Design review of a minibinder against a Mesonia IPExxxVDY family protein

The target was an IPExxxVDY family protein from Mesonia, possibly a single domain of it. Its binding site comprised the largely hydrophobic N-terminal segment, the C-terminal tail and a neighboring patch of strands.

Target sequence: MAVNKLVLDSLVEDDFTLIAIHCSAEVYKVVFNINKLLGLSLKREPTDVDYNYPEGLAFYELYKYYNQSEGCDYYIVSNKCKVKALHLQSNGSLFKNETKRITNLVPEFKNVDCFLKIENTNQVVITKELLQDINKIKEIVTAYQIEVTQIKSIENLIFS

Starting binder, 92 residues: SMRARIPRILKIATFLLIKKMDEEGIEDLSFVKALQMILEEALVQAKKRGVSPEHAEAFKKVSQKYIDEAKKNADKMSLAGVFESIADYFAQ

Computed backbone of the complex, before any changes:
């Protein structure tokens, strides 16, 4: 009748690799260039990643590709979303003075534009050479691997 | 649809329980306690992720049903089985 962490671990995904991407272009352009570089077919998911903030609902663009030959799931997810806030005037009417805030899917990495996540165990390993090739993409300012154990909000990167 | 969202939310809640156990030095829990903690956290996470108040209330009710069942029949239950049953409830 006891439940330990080994039992609980069996209910969640295995290890994954996470790459932070700082880019100068829209995420869809980064996705296009990553597809071209890595031979992937990342496609926009019909449902974005939703998150309810006090100021409104945020949507983070999510792209997915399952590589059947490798057995890997690849994801690119935006880390930034603009959320509008409305203010009421003292007379009770809605005022057109809207403020925009940028919300982050992973708040402790607020400067990251998107993440590349590689999921499920197989033979795919992120190599130094692969990261060097990713960093050569024109629209990518820098890309680097994040140690997953150092992310407090890692649950926000569970997509399925 | 809620049927598609429930497995992800339950996985998130399970992951958060693992984190809490690590932080507090907890090695194991009774089945009832683990189930209760997961389903309570899943409700919190569902609300954070845009689940409607109506669906959140339905989730709360079906969760309580399985918590009550676990108090009587834990040895005949599994966490995976309960999770699938809750997801299937929302397929109807």
């Amino acid at each position: 009748m006891a439940v330990n962490k080994l039992v609980l671990d069996s209910l969640v995904e295995d290890d994954f690799t996470l790459i932070a991407i700082h880019c100068s272009a829209e995420v869809y352009k980064v996705v296009f260039n990553i597809n071209k570089l890595l031979g992937l077919s990342l496609k926009r998911e019909p449902t974005d990643v939703d998150y309810n903030y006090p100021e409104g609902l945020a949507f983070y663009e999510l792209y997915k590709y399952y590589n059947q030959s490798e057995g890997c799931d690849y994801y690119i997810v935006s880390n930034k979303c603009k959320v509008k806030a409305l203010h009421l005037q003292s007379n009770g009417s809605l005022f057109k003075n809207e403020t925009k805030r940028i919300t982050n899917l992973v708040p402790e990495f607020k400067n990251v534009d998107c993440f590349l996540k590689i999921e499920n165990t197989n033979q795919v390993v992120i190599t130094k050479e692969l990261l060097q090739d990713i960093n050569k993409i024109k629209e990518i300012v820098t890309a680097y691997q994040i140690e997953v154990t150092q992310i407090k909000s890692i649950e926000n990167l569970i997509f399925s | 649809s809620m049927r598609a969202r429930i497995p992800r939310i339950l996985k998130i809640a399970t992951f958060l329980l693992i984190k809490k156990m690590d932080e507090e030095g907890i090695e194991d829990l009774s089945f009832v306690k683990a189930l209760q903690m997961i389903l309570e956290e899943a409700l919190v996470q569902a609300k954070k992720r845009g689940v409607s108040p109506e669906h959140a209330e339905a989730f709360k009710k079906v969760s309580q049903k399985y918590i009550d069942e676990a108090k009587k029949n834990a040895d005949k239950m599994s966490l995976a089985g309960v999770f699938e049953s809750i997801a299937d409830y929302f397929a109807q």

The complexes described here were modeled, so all structures and binding outcomes are predictions rather than measurements. Each mutant was made from, and compared with, the best design so far. Target residues are labeled as such, and all others belong to the binder.

Mutant 1. E27A, A34L and K48E changed a loop glutamate near target residues 3 to 5, a helix 2 alanine against target Val3, and a lysine whose backbone bonded to target Asn52. The result was a poorer predicted binder. Ala27 formed a backbone hydrogen bond to target Lys5, Leu34 reached target Leu8, and Glu48 bonded to target Tyr51. However, Thr14 and Leu17 lost packing and Lys19 lost its salt bridge to target Glu155, suggesting that the additions unseated helix 1.

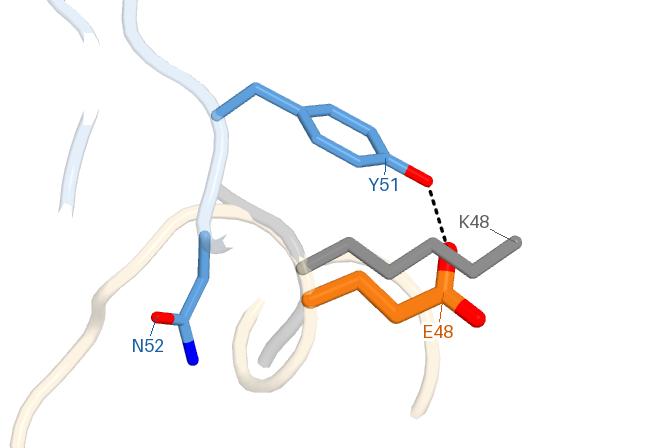
K48E beside target Tyr51 and Asn52, with the old side chain gray, the new one orange and target residues blue. Dashes in these pictures mark polar contacts in a single prediction; the description keeps to bonds found in a majority of the models.

Mutant 2. R8W and K11L replaced two basic helix 1 residues that hydrogen-bonded to the backbone of target Ile158 and Ser160, respectively. A large predicted loss followed. The binder could not be placed reliably, perhaps because hydrophobic side chains could not replace those polar links to the target's tail.

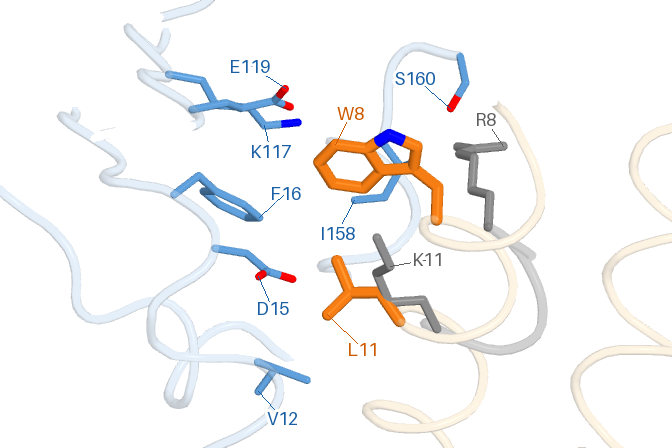
R8W and K11L, with target residues including Val12, Ile158 and Ser160.

Mutant 3. F15M and L16A trimmed two helix 1 residues resting on target Glu155, with Phe15 also covering target Ile154 and Ile158. Predicted binding was essentially unchanged. Met15 packed against target Val12, Ile154 and Glu155, while Ala16 made no lasting contact, so neither original side chain seemed essential.

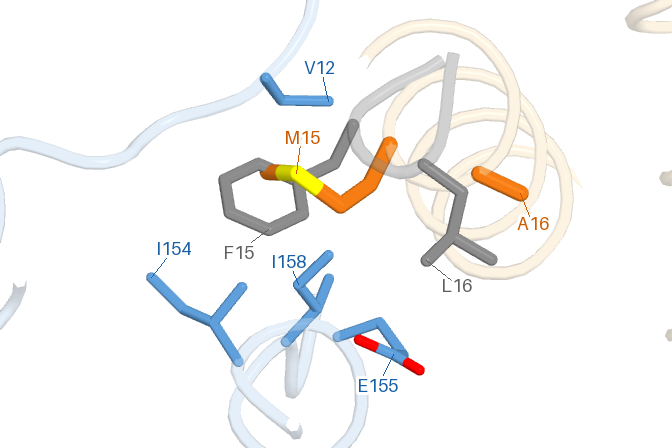
F15M and L16A with target Val12, Ile154, Glu155 and Ile158.

Mutant 4. L16R and A74G altered the leucine on target Glu155 and a loop alanine grazing target Met1. The pair was computed to be neutral. Arg16 formed a salt bridge with target Glu155, possibly adding little because Lys19 already paired with that carboxylate.

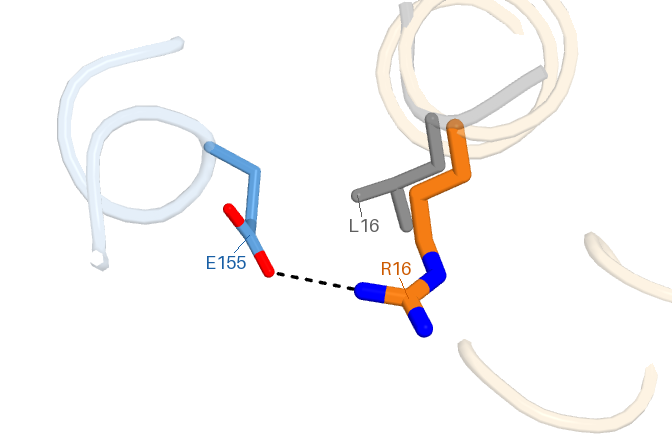
L16R with target Glu155.

Mutant 5. D28Y and K47R changed a loop aspartate lying on target Ala2 and Asn4 and a helix 2 lysine whose backbone bonded to target Asn52. Predicted binding held level. Both new residues kept the old contacts, which apparently depended little on these side chains.

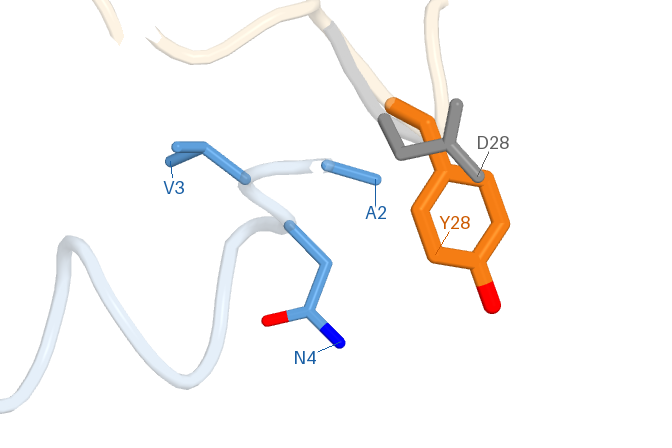
D28Y with target Ala2, Val3 and Asn4.

Mutant 6. F15Q and I18R made two helix 1 positions polar. Phe15 had contacted target Ile154, Glu155 and Ile158, and Ile18 had lain against target Leu8 and Asp9. The substitutions were predicted to boost binding and were carried forward. Both retained that packing, and Arg18 added salt bridges to target Asp9 and Asp14. Arginine probably suited this spot because its long stem could pack while its charged tip reached the acids, although neither substitution was tested alone.

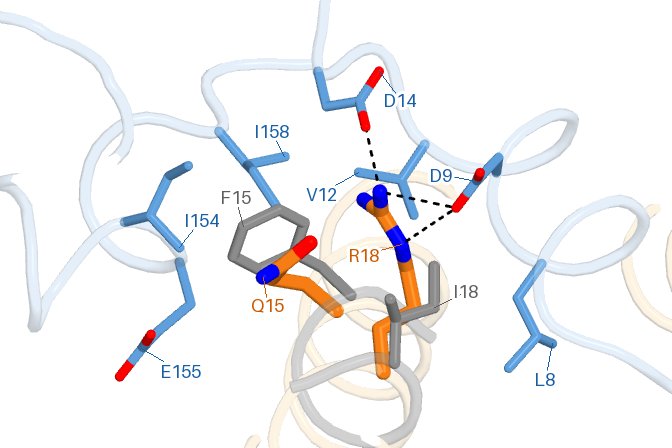
F15Q and I18R with target residues including Asp9, Asp14, Ile154 and Glu155.

Mutant 7. K19L, S30A and L79Y changed a lysine bonded to target Glu155 and the target Lys152 backbone, a loop serine near target Met1 and Val3, and a helix 4 leucine on target Val3 and Leu11. This was a much poorer predicted binder. Leu19 touched target Ile154 and Tyr79 additionally reached target Val7 and Leu8, but Asp28 and Ala34 lost packing. Removing the lysine's polar bonds or crowding the target's N-terminal segment could have been responsible.

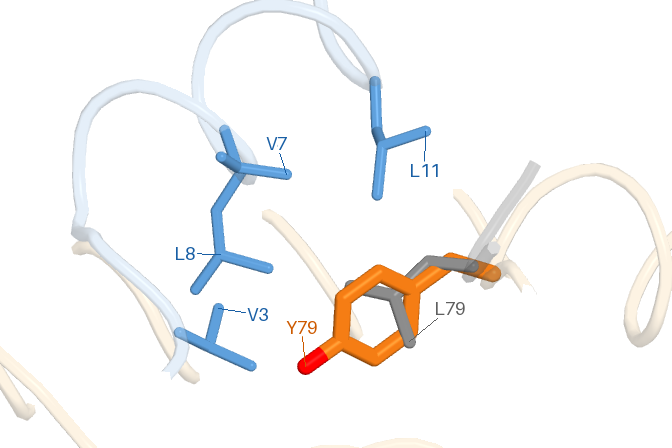
L79Y with target Val3, Val7, Leu8 and Leu11.

Mutant 8. R8N, E27Q and G50S replaced the arginine lying along target Ile158 to Ser160, the glutamate skimming target residues 3 to 5, and a loop glycine without stable contacts. The combination gave a predicted gain and was kept. Asn8 hydrogen-bonded to the backbone of both target Ile158 and Ser160, while Gln27 and Ser50 made only glancing contact. A short amide may have fitted the tail more neatly, though its contribution was not isolated.

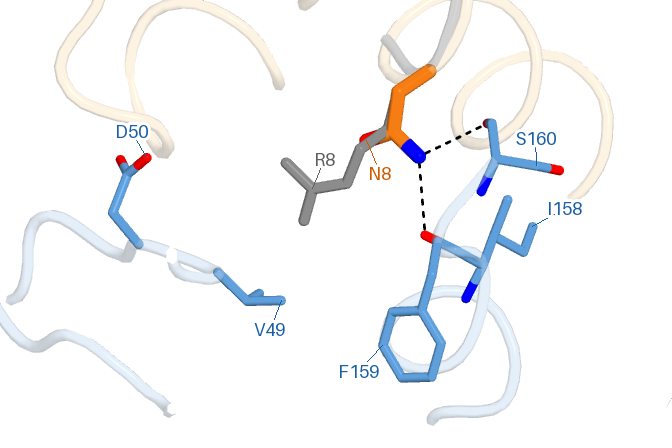
R8N with target Val49, Asp50, Ile158, Phe159 and Ser160.

Mutant 9. I12F, D28Q and F31W changed an isoleucine on target Glu155 and Ile158, the aspartate on target Ala2 and Asn4, and a helix 2 phenylalanine on target Met1 and Val3. They were computed to be strongly unfavorable. No dependable binding arrangement emerged, so overcrowding by the larger aromatic rings was only a possible explanation.

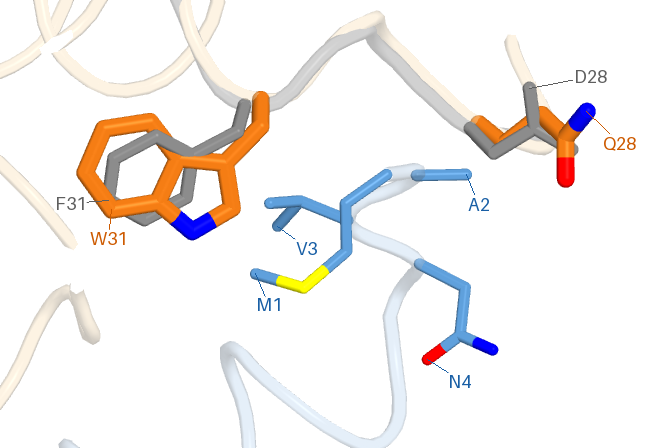
F31W and D28Q, laid onto the earlier design's pose, with target Met1 to Asn4.

Mutant 10. Q15G, L16P and Q27F replaced two helix 1 residues against target Glu155 and its surroundings, plus the loop glutamine near target residues 3 to 5. Predicted binding diminished sharply. Gly15 scarcely reached the target, Pro16 lost contact and Phe27 stayed peripheral. Glycine and proline both tend to destabilize helices, and side by side they probably disrupted this one.

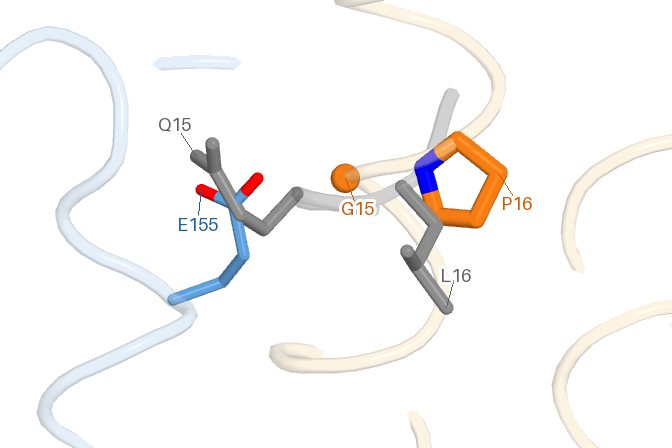
Q15G and L16P with target Glu155, the old binder laid onto the new pose.

Mutant 11. Q15F, Q27E and S50G restored three starting residues. Gln15 had packed on the target's tail, while Gln27 and Ser50 had brushed its N-terminal segment and strands. The reversal brought a predicted loss. Phe15 reached target Val12 and Glu27 paired with target Lys5, but the salt bridges from Arg18 to target Asp14 and from Lys19 to target Glu155 disappeared. Arg18 now sat near the like-charged target Lys5, suggesting that its value depended on the surrounding residues.

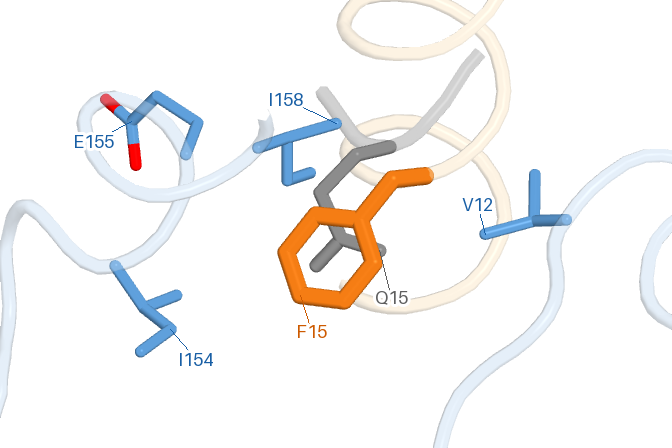
Q15F with target Val12, Ile154, Glu155 and Ile158.

Mutant 12. K11N, L16R and R18H changed the lysine on target Ile158 and Ser160, the leucine on target Glu155, and the arginine bridging target Asp9 and Asp14. The mutant was a far poorer predicted binder. Asn11 still bonded to target Ser160 and Arg16 paired with target Glu155, but His18 offered a hydrogen bond to target Asp9 in place of the salt bridges. Since mutant 4 had tolerated L16R, positions 11 and 18 were the likelier causes.

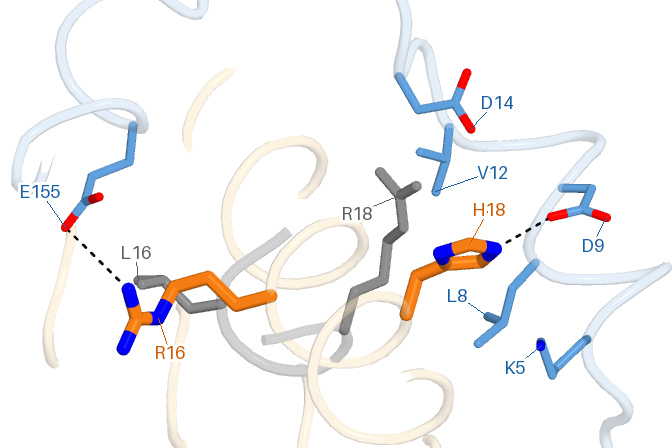
R18H and L16R with target residues including Asp9, Asp14 and Glu155.

Mutant 13. K11G, I38V and A80D replaced the same lysine on the target's tail, a helix 2 isoleucine just reaching target Leu8, and a helix 4 alanine near target Leu11. Together they were predicted to diminish binding. Gly11 lost the hydrogen bond to target Ser160, Val38 had no persistent contact, and Asp80 put a charge near target Leu11. Any of these might have contributed.

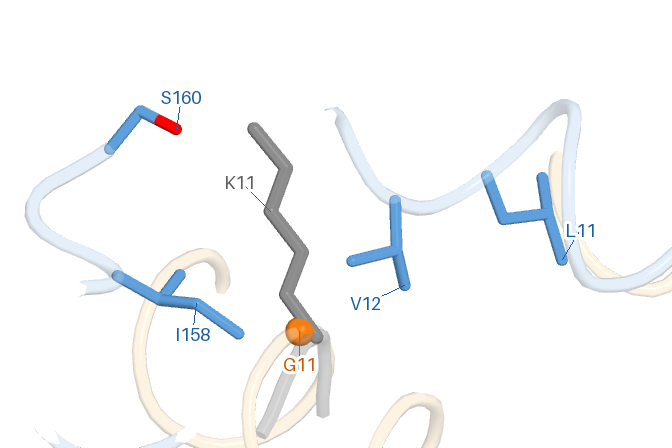
K11G with target Leu11, Val12, Ile158 and Ser160.

Mutant 14. R5Y, K11I and D22E altered three polar links from helix 1, to target Asp50, Ser160 and Lys5, respectively. The set was computed to be unfavorable. Tyr5 rested on target Thr47, Ile11 lay against target Val12 and Ile158, and Glu22 disengaged despite keeping its charge. The new packing apparently failed to repay the lost salt bridges and hydrogen bond.

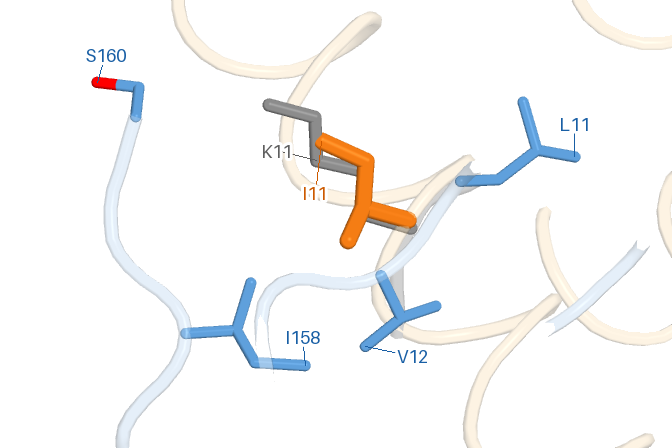
K11I with target Leu11, Val12, Ile158 and Ser160.

Mutant 15. T14V, L29F and S50V changed a helix 1 threonine on target Leu8, Leu11 and Val12, a loop leucine backbone-paired with target Val3, and the serine skirting the target's strands. This better predicted binder became the best design so far. Val14 and Phe29 preserved the old contacts, while Val50 packed against target Asp50 and Phe59 and bonded through its backbone to that aspartate. A better hydrophobic match at position 14 and a more firmly seated loop were both plausible reasons.

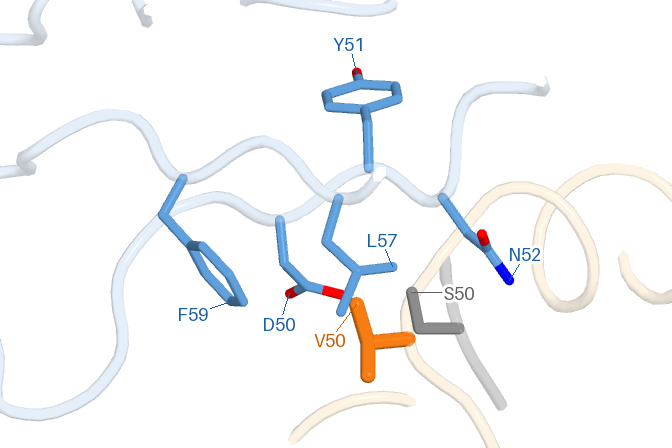
S50V with target Asp50, Tyr51, Asn52, Leu57 and Phe59.

Mutant 16. L16K, D28L and F83D replaced the leucine on target Glu155, the aspartate on target Ala2 and Asn4, and a helix 4 phenylalanine lightly touching target Leu11. The predicted loss was large. Lys16 gained a salt bridge to target Glu155, Leu28 kept the packing, Asp83 made no stable contact, and Arg49 lost a hydrogen bond to target Tyr51. These modest changes hardly explained the result; a charge at position 83 may have disturbed the binder's own core.

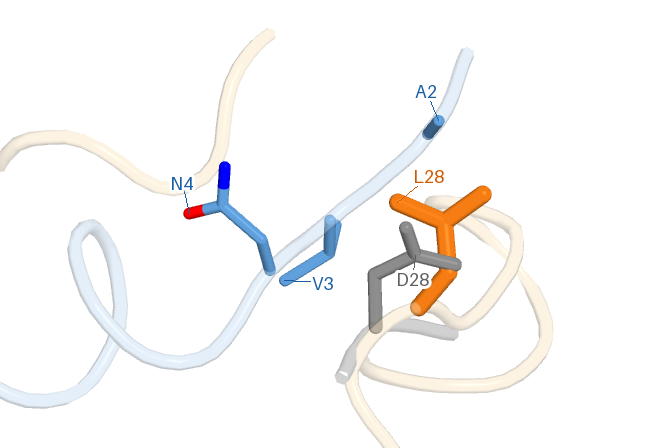
D28L with target Ala2, Val3 and Asn4.

Mutant 17. I26Q and A74F changed two loop residues, one without lasting target contact and one grazing target Met1. There was neither a predicted gain nor a loss. Neither new side chain engaged the target further, consistent with both positions being peripheral.

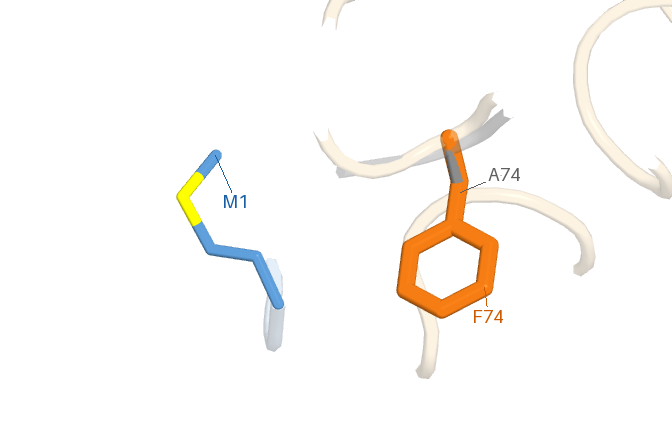
A74F with target Met1.

The best design overall was mutant 15, a far better predicted binder than the start, with a confidently modeled interface. It carried R8N, T14V, F15Q, I18R, E27Q, L29F and G50V.

Final sequence: SMRARIPNILKIAVQLLRKKMDEEGIQDFSFVKALQMILEEALVQAKKRVVSPEHAEAFKKVSQKYIDEAKKNADKMSLAGVFESIADYFAQ

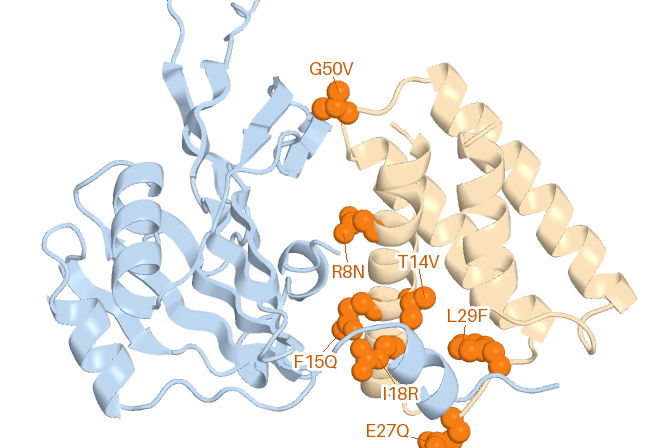
The final complex, with the target pale blue, the binder pale orange and side chains differing from the start as orange spheres.

The predictions favored a binder whose helix 1 engaged both ends of the target chain, though grouped substitutions left individual contributions uncertain. At the target's N-terminal end, they favored a small hydrophobic residue such as Val14 against target Leu8, Leu11 and Val12, Arg18 reaching target Asp9 and Asp14, and Asp22 facing target Lys5. At the tail, they favored hydrogen-bond donors in Asn8 and Lys11, packing from Ile12 and Gln15, and Lys19 paired with target Glu155. Arg5, Arg49 and Val50 engaged the region around target Asp50, while the backbones of Phe29 and Phe31 held target Val3 and Met1.

Positions 16, 26, 28, 47 and 74 tolerated some substitutions without predicted benefit. The predictions disfavored combinations that replaced Lys11, Arg18 or Lys19, put glycine or proline in helix 1, enlarged packed residues at 12, 31, 34 or 79, or placed aspartate on helix 4 near target Leu11. New contacts generally brought no predicted gain when established salt bridges were lost along the way.